Scientist: The target is RimM, a ribosome maturation factor from Bacteroidales, possibly just one domain of it. Our binder is an 82-residue minibinder.

Target sequence: MISPQEIIQVGRTQKPYGIKGEINIIFINAEYAELDSEYYFLMIENIPVPFFIEDFTFSTDVTARVKFENIIDEKDASKYTNLDVYMPRETVKQLEGSETSGWSNFIGFKVVGGDGEFIGIISSVDESTINTLFILHNGEKEILIPATEDFITAIDEEEKTIDMNLPEGLLEE

Starting binder: QEELSEMEKILILNILKFLKKIFKSGDSGAGSLVDYAMEYLRRKVPGDNELSKFLEELEESRGSQEERAEIVFEMIKRVKKQ

Predicted complex (target, then binder):
Amino acid sequence: MISPQEIIQVGRTQKPYGIKGEINIIFINAEYAELDSEYYFLMIENIPVPFFIEDFTFSTDVTARVKFENIIDEKDASKYTNLDVYMPRETVKQLEGSETSGWSNFIGFKVVGGDGEFIGIISSVDESTINTLFILHNGEKEILIPATEDFITAIDEEEKTIDMNLPEGLLEE
Amino acid sequence: QEELSEMEKILILNILKFLKKIFKSGDSGAGSLVDYAMEYLRRKVPGDNELSKFLEELEESRGSQEERAEIVFEMIKRVKKQ
């Protein structure tokens, strides 16, 4: 019966802030606080209810003042204190892409070219710049390939292979 | 017919806006979030409220996501008038 949870708890609401309906939120960690989201789920009567965000202002690295649509003053804001705050799991997965779940999950995979030729095995992933690179080894040779969907034609996670259609000349350099 | 409180109207409107967004985008990956939203609507909309008929239509719909979004749009209009 267990299926992956579609929402991830990222924090809790705190006391209202100011007179215009802002609510303080404390996040479990700073990484969650920095995620972009159009809305949060607030847990109300055991149902996650979406609240759309109009404005967001950091107070510390783990706390923020959040203005939600339709919460216009302190009286309304006080109805939503001490509630668990969730994001969609898909939103939180952005963190995995920057740590372990993105291109780094393919370390150890075999890369095969468009004609079926073995290119190399991914030994590491360079995420030091916005242009992520696979670092492959084929024997003693090191090969750098852009980690981009534009070149990928197939992924087989069971066999740990990636088929890539690479531009001519990329491997010659 | 049983009236919705002001807080209940706000929560229902938020849920309907969320459903409308999902249905208009065609995002099939949000399926269990839709189930949660439908569960809330089932619990909170009284059986004798005019929204109940639209909710039944939405639950039984086999139409496109655009058709579901139109049902949600009508529900939003009705909540705002209550």
């Amino acid at each position: 019966m267990i299926s992956p949870q579609e929402i991830i708890q990222v924090g809790r609401t705190q006391k209202p802030y100011g007179i215009k309906g802002e609510i303080n939120i404390i996040f479990i960690n700073a990484e969650y606080a920095e995620l972009d989201s159009e809305y949060y789920f607030l847990m109300i009567e055991n149902i996650p209810v979406p609240f759309f965000i109009e404005d967001f202002t950091f107070s510390t690295d783990v706390t923020a003042r959040v203005k939600f649509e339709n919460i216009i003053d302190e009286k309304d804001a006080s109805k939503y204190t001490n509630l668990d705050v969730y994001m969609p799991r898909e939103t939180v997965k952005q963190l995995e892409g920057s740590e372990t779940s993105g291109w780094s999950n393919f370390i150890g995979f075999k890369v095969v070219g468009g004609d079926g030729e073995f290119i190399g095995i991914i030994s590491s992933v360079d995420e030091s710049t916005i242009n992520t690179l696979f670092i492959l080894h084929n024997g003693e040779k090191e090969i750098l390939i852009p980690a981009t969907e534009d070149f990928i034609t197939a992924i087989d996670e069971e066999e740990k292979t990636i088929d890539m259609n690479l531009p001519e000349g990329l491997l010659e350099e | 017919q049983e009236e919705l409180s002001e807080m209940e109207k706000i929560l229902i409107l938020n849920i309907l806006k969320f459903l409308k967004k999902i249905f208009k985008s065609g995002d099939s990956g949000a399926g269990s979030l839709v189930d949660y939203a439908m569960e809330y609507l089932r619990r909170k909309v009284p059986g004798d409220n005019e929204l109940s008929k639209f909710l039944e239509e939405l639950e039984e719909s086999r139409g496109s996501q655009e058709e579901r979004a139109e049902i949600v749009f009508e529900m939003i209009k009705r909540v705002k008038k209550q």

Where does it sit?

Colleague: Two binder helices lie across largely hydrophobic target strands, bordered by loops bearing glutamates. All the structures and binding outcomes we discuss are computed predictions, not measurements.

Scientist: How would you characterise the impact of I10H with Y36F on the bound state?

Colleague: It is predicted to be destabilised, so the start remains the incumbent. On helix 1, Ile10 only grazes target Asn70 and Tyr80, whereas His10 hydrogen-bonds to both. On helix 2, Phe36 keeps target Pro48 and adds Ile2. These gains don't explain the loss.

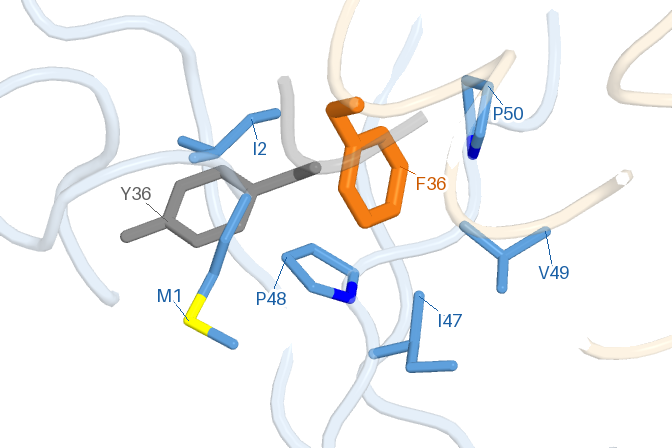
Y36F, with the old side chain gray, the new one orange, and target residues including Ile2 and Pro48 blue. Each close-up shows one of several predicted models, with close polar atoms joined by dashes; the description keeps to bonds found in a majority of the models.

Scientist: Does N14W represent an improvement in binding?

Colleague: No, a large predicted regression. Asn14 on helix 1 hydrogen-bonds to the backbone of target Pro50, and with tryptophan the binder cannot be placed reliably. The bulky ring probably doesn't fit where the small amide does.

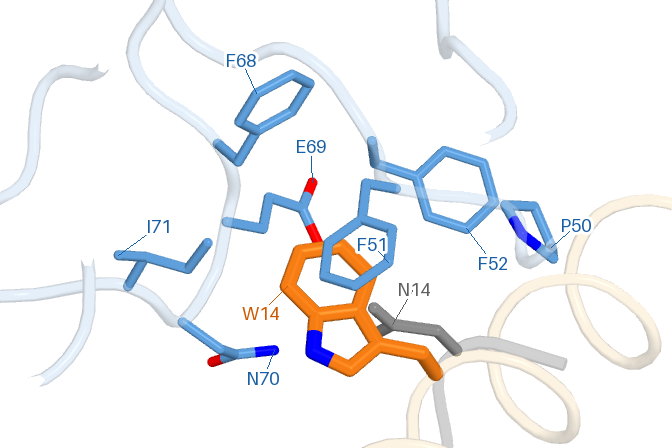
N14W beside target Pro50, Phe51, Phe52 and Asn70.

Scientist: Assuming Y40F were built, would it beat the incumbent?

Colleague: Most likely, yes, and on that prediction it becomes the incumbent. Either ring on helix 2 rests against target Ile47 and Val49, so dropping the hydroxyl may suit this greasy patch. Elsewhere, binder Leu33 gains target Ile7, while binder Leu11 loses Val49.

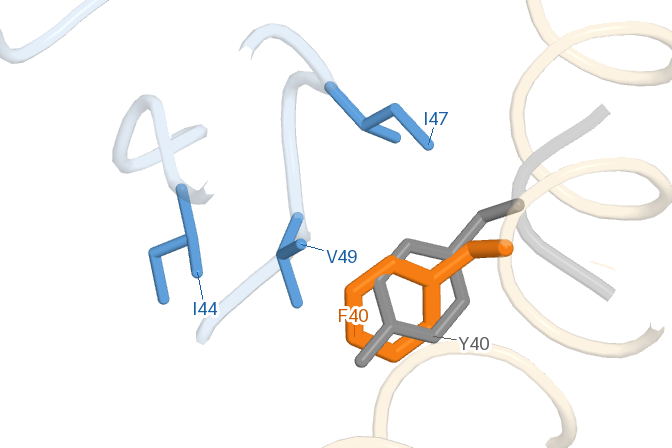
Y40F beside target Ile44, Ile47 and Val49.

Scientist: What does G29S do to the bound state?

Colleague: It is essentially unaltered in the prediction, so Gly29 stays. This loop glycine only brushes target Glu6, and serine finds no lasting partner. Binder Leu33 also loses target Ile7, at no evident cost.

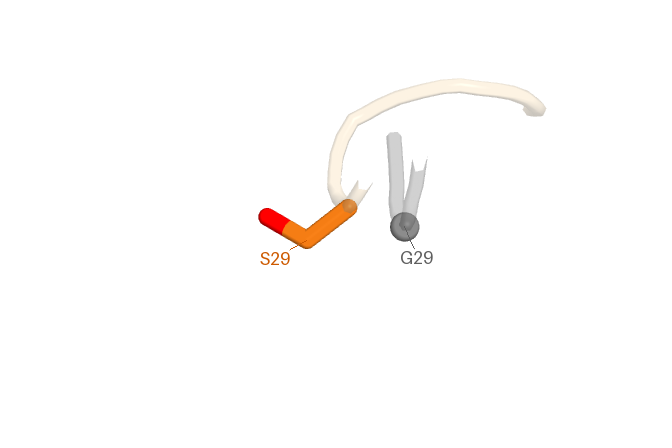
G29S, with no target residue near enough to draw.

Scientist: Is L11F with K17R an improvement?

Colleague: No, a large computed regression, with a shifted pose. On helix 1, Leu11 touches target Ile44, Phe51 and Tyr80; phenylalanine keeps Ile44 but trades the others for Glu45, Ile47 and Val49. Lys17 lies against target Phe52 and forms a salt bridge with Glu69, whereas arginine just meets Asn70. Either larger side chain could be displacing the helix.

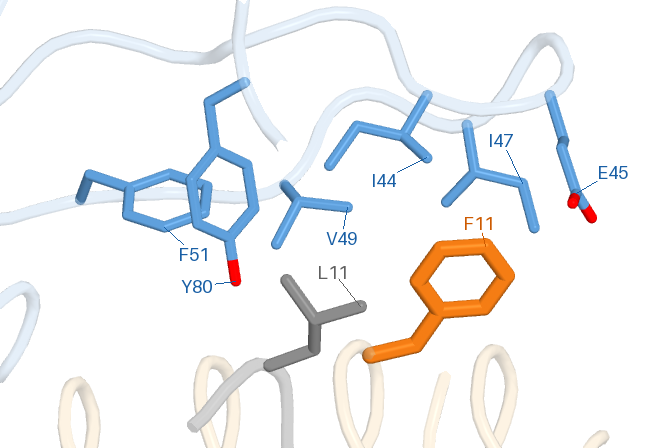
L11F among target Ile44, Val49, Phe51 and Tyr80.

Scientist: Would R43E beat the incumbent?

Colleague: Probably not; it is expected to fall far short. Arg43 on helix 2 leans on target Ile47 and hydrogen-bonds to the backbone of Glu45. With glutamate, no dependable pose emerges. Its side chain cannot donate that bond and may repel Glu45.

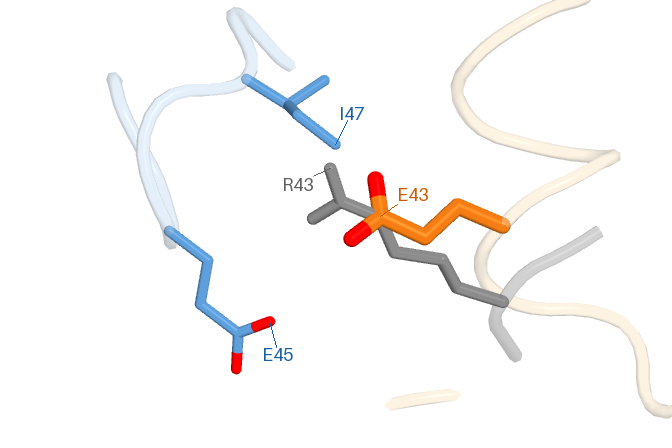
R43E near target Glu45 and Ile47.

Scientist: How do L33M and R43Y together affect the bound state?

Colleague: It is strongly destabilised in the model. On helix 2, Met33 keeps target Phe41 but loses Ile7. Tyr43 hydrogen-bonds to target Glu45, but lacks arginine's backbone bond and its contact with Ile47. Either change could be responsible.

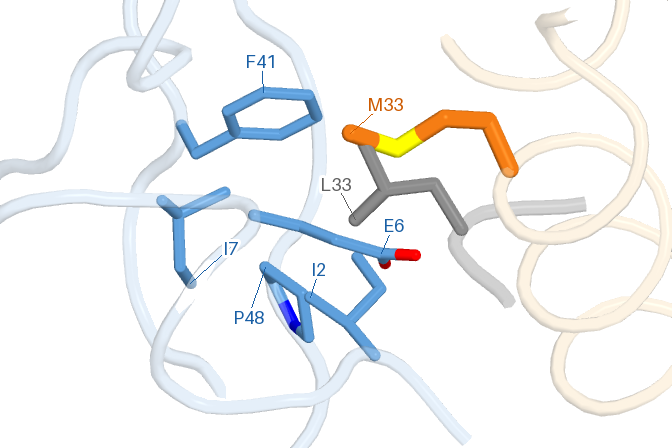
L33M near target Ile7, Phe41 and Pro48.

Scientist: Does F40W improve binding?

Colleague: No, the prediction is a large regression. Tryptophan retains target Ile47 but loses Val49, although binder Asn14 gains target Phe51. The larger ring probably cannot settle across the patch as phenylalanine does.

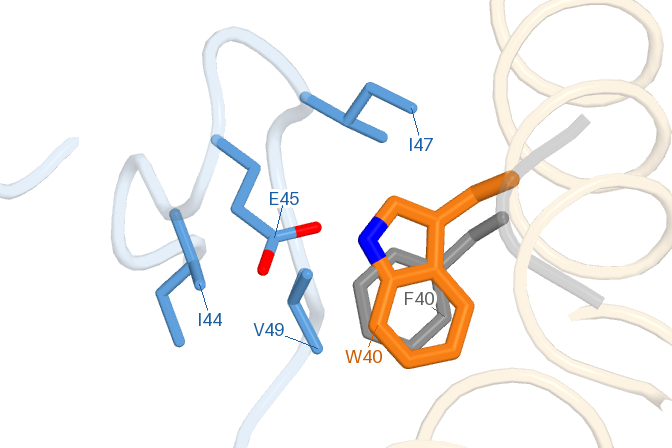
F40W beside target Ile44, Glu45, Ile47 and Val49.

Scientist: If a design with K21Y and A30I were built, would it beat the incumbent?

Colleague: Probably not; it is predicted to trail badly. On helix 1, Tyr21 replaces lysine's salt bridge to target Glu38 with packing against Glu38, Tyr39 and Phe52. In the loop, Ile30 only skims target Glu90, where alanine has no steady partner. The pose moves, and binder Met7, Ile10 and Leu11 lose target Tyr80, Asn70 and Phe51 respectively. The lost charge pair may matter, but neither change is isolated.

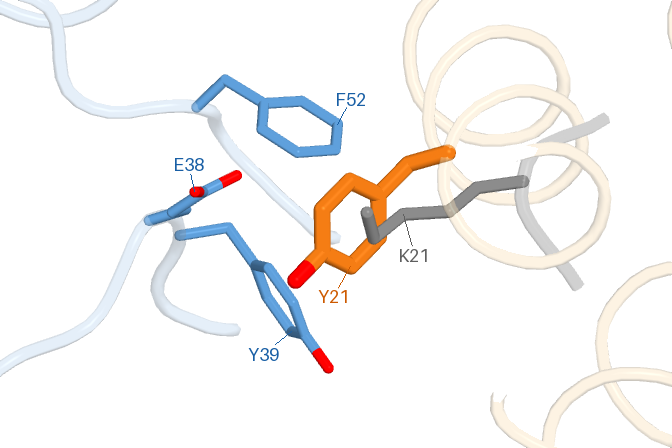
K21Y beside target Glu38, Tyr39 and Phe52.

Scientist: What is the impact of A30L on the bound state?

Colleague: It is predicted to be stabilised, so A30L joins Y40F in the incumbent. Unlike alanine, leucine reaches target Glu6. The backbone of binder Ser32 now hydrogen-bonds to Glu6 too, and binder Tyr36 gains target Ile47. Leucine's shape may help seat the loop, since isoleucine, alongside K21Y, makes no such contact.

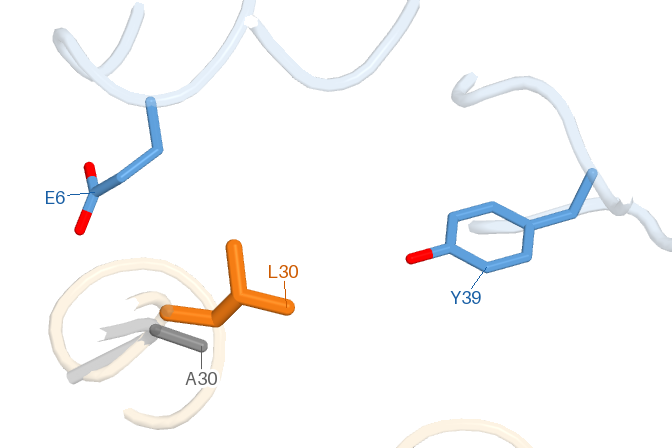
A30L near target Glu6 and Tyr39.

Scientist: Does K44A represent an improvement?

Colleague: No, a predicted regression. Lys44 on helix 2 forms a salt bridge with target Glu45, while alanine makes no lasting contact. Binder Arg43 also loses its bond to that glutamate's backbone, suggesting that the charge pair steadies its neighbour.

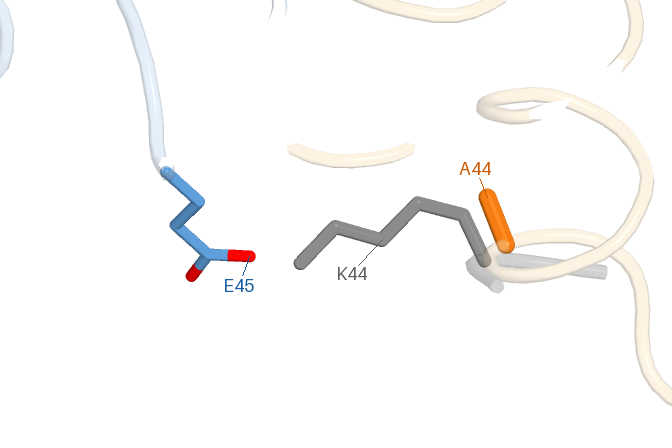
K44A opposite target Glu45.

Scientist: Would I15T with R43D outdo the incumbent?

Colleague: Probably not; it is expected to fall short. Ile15 on helix 1 covers target Val49 and Pro50, which the smaller, polar threonine hardly reaches. Arg43 here has a salt bridge and backbone bond to target Glu45, plus contact with Ile47; aspartate instead puts a negative charge beside Glu45. Both changes plausibly contribute.

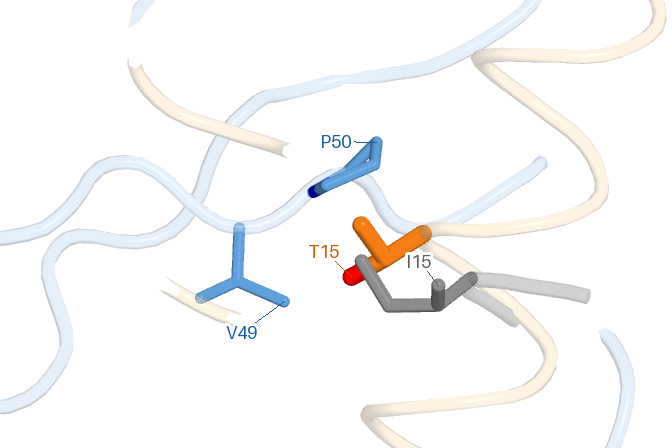
I15T beside target Val49 and Pro50.

Scientist: How would you characterise the effect of F18V?

Colleague: The modelled bound state is greatly destabilised. Phe18 on helix 1 spans target Tyr39, Phe41 and Pro50, while valine touches only Pro50 and Phe52. The binder shifts, and its Met7, Ile10 and Leu11 lose contacts, so the ring probably anchors the whole helix.

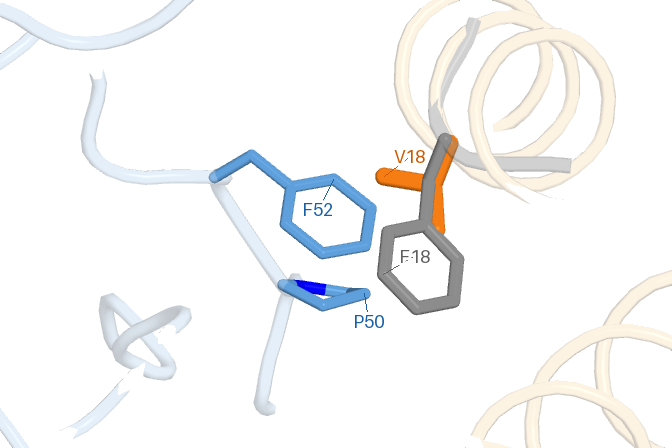
F18V near target Pro50 and Phe52, with the old binder laid onto the new pose.

Scientist: Is S32L an improvement in binding?

Colleague: No; predicted binding is neither better nor worse, and Ser32 stays. Near the start of helix 2, leucine keeps the backbone hydrogen bond to target Glu6 and replaces the side-chain bond with packing, perhaps an even trade.

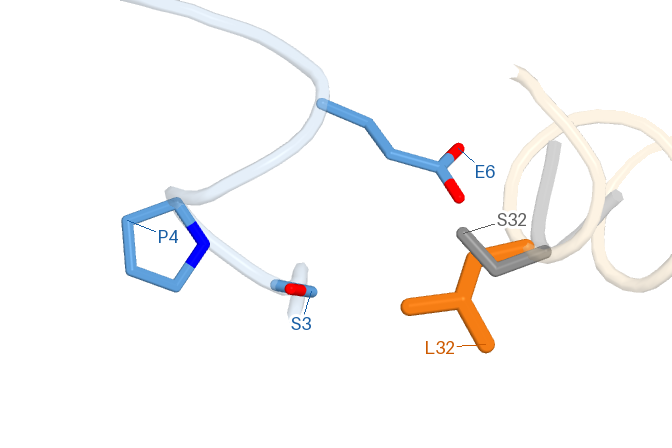
S32L near target Ser3, Pro4 and Glu6.

Scientist: Assuming K17Y and F40L were built together, would that design beat the incumbent?

Colleague: Probably not; it is computed to fall far short. Tyr17 gives up target Phe52 and the Glu69 salt bridge for contact with Asn70, and Leu40 holds target Ile47 without Val49. The pose slides, taking binder Leu11 off target Phe51. Both changes echo earlier losses, but their effects can't be separated.

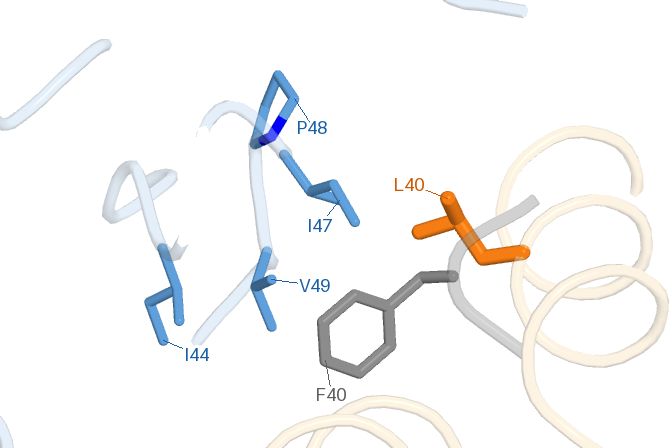
F40L beside target Ile44, Ile47, Pro48 and Val49.

Scientist: What do L33V and Y36M do to the bound state?

Colleague: They are predicted to stabilise it, and both enter the incumbent. Val33 keeps target Phe41, exchanges Pro4 and Ile7 for Pro48, and hydrogen-bonds through its own backbone to target Glu6. Met36 retains tyrosine's target partners, Pro4, Ile47 and Pro48. The smaller side chains may let helix 2 settle closer, though the credit belongs to the pair.

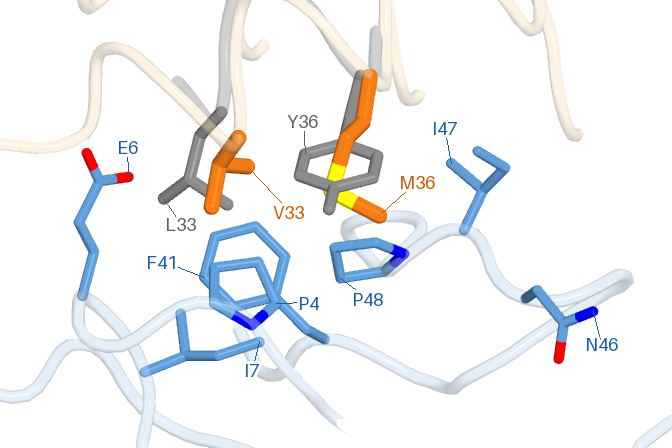
Y36M and L33V among target Pro4, Glu6, Phe41, Ile47 and Pro48.

Scientist: Does M7T improve binding?

Colleague: No; computed binding is about the same, so Met7 stays. On helix 1, threonine swaps methionine's packing against target Lys79 and Tyr80 for a hydrogen bond to Lys79, and binder Phe40 gains target Ile44. These may offset one another.

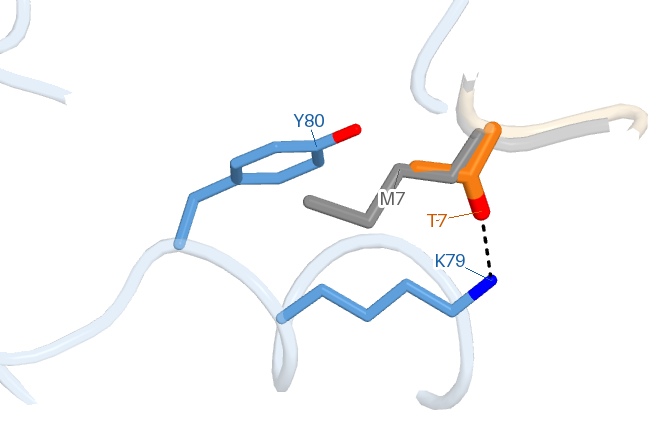
M7T beside target Lys79 and Tyr80.

Scientist: Would G31S beat the incumbent?

Colleague: Probably not; they are predicted to be even, and Gly31 stays. At the start of helix 2, serine keeps glycine's backbone bond to target Glu6 and adds one from its hydroxyl. That bond may merely replace one with water.

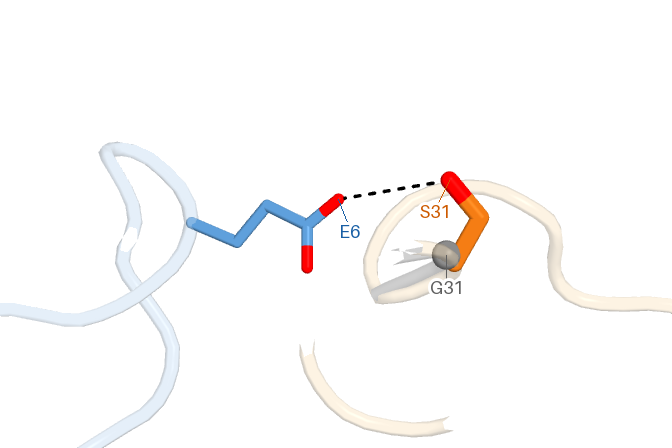
G31S beside target Glu6.

Scientist: Which design comes out best overall?

Colleague: The one carrying A30L, L33V, Y36M and Y40F. It is predicted to bind far better than the start, with a confidently modelled interface.

Its sequence: QEELSEMEKILILNILKFLKKIFKSGDSGLGSVVDMAMEFLRRKVPGDNELSKFLEELEESRGSQEERAEIVFEMIKRVKKQ

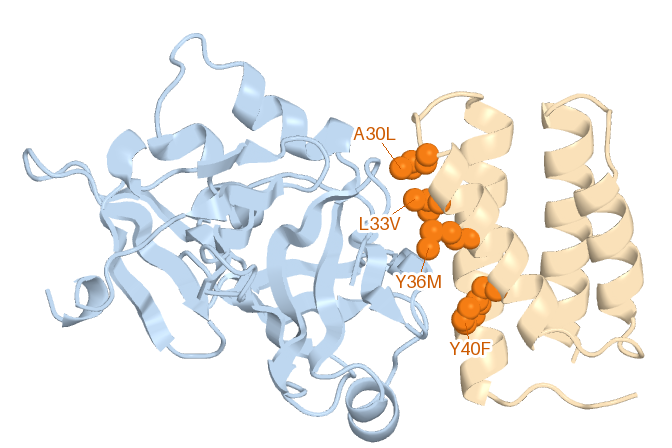
The final complex, with the target pale blue, the binder pale orange, and the side chains changed by A30L, L33V, Y36M and Y40F as orange spheres.

Scientist: So what does this target want from a binder?

Colleague: The predictions favor a closely fitted hydrophobic centre. That means phenylalanine at binder position 18, against target Tyr39, Phe41, Pro50 and Phe52, and another at 40, across target Ile47 and Val49. Binder Asn14 supplies a small hydrogen-bond partner for the backbone of target Pro50. Aliphatic Leu11 and Ile15 on the binder also look worth keeping, though that evidence comes from paired changes.

Around the rim, they favor positive charges: binder Lys44 opposite target Glu45 and, less cleanly shown, binder Lys17 and Lys21 opposite target Glu69 and Glu38. Target Glu6 is best met by binder Leu30 and the backbone of positions 31 to 33, with binder Val33 and Met36 against target Pro48.

They argue against tryptophan at binder positions 14 or 40, shrinking 18, and an acid at 43, even though Arg43 has no steady contact in the final model. Extra contacts alone are a poor guide, since several designs add them with no predicted gain.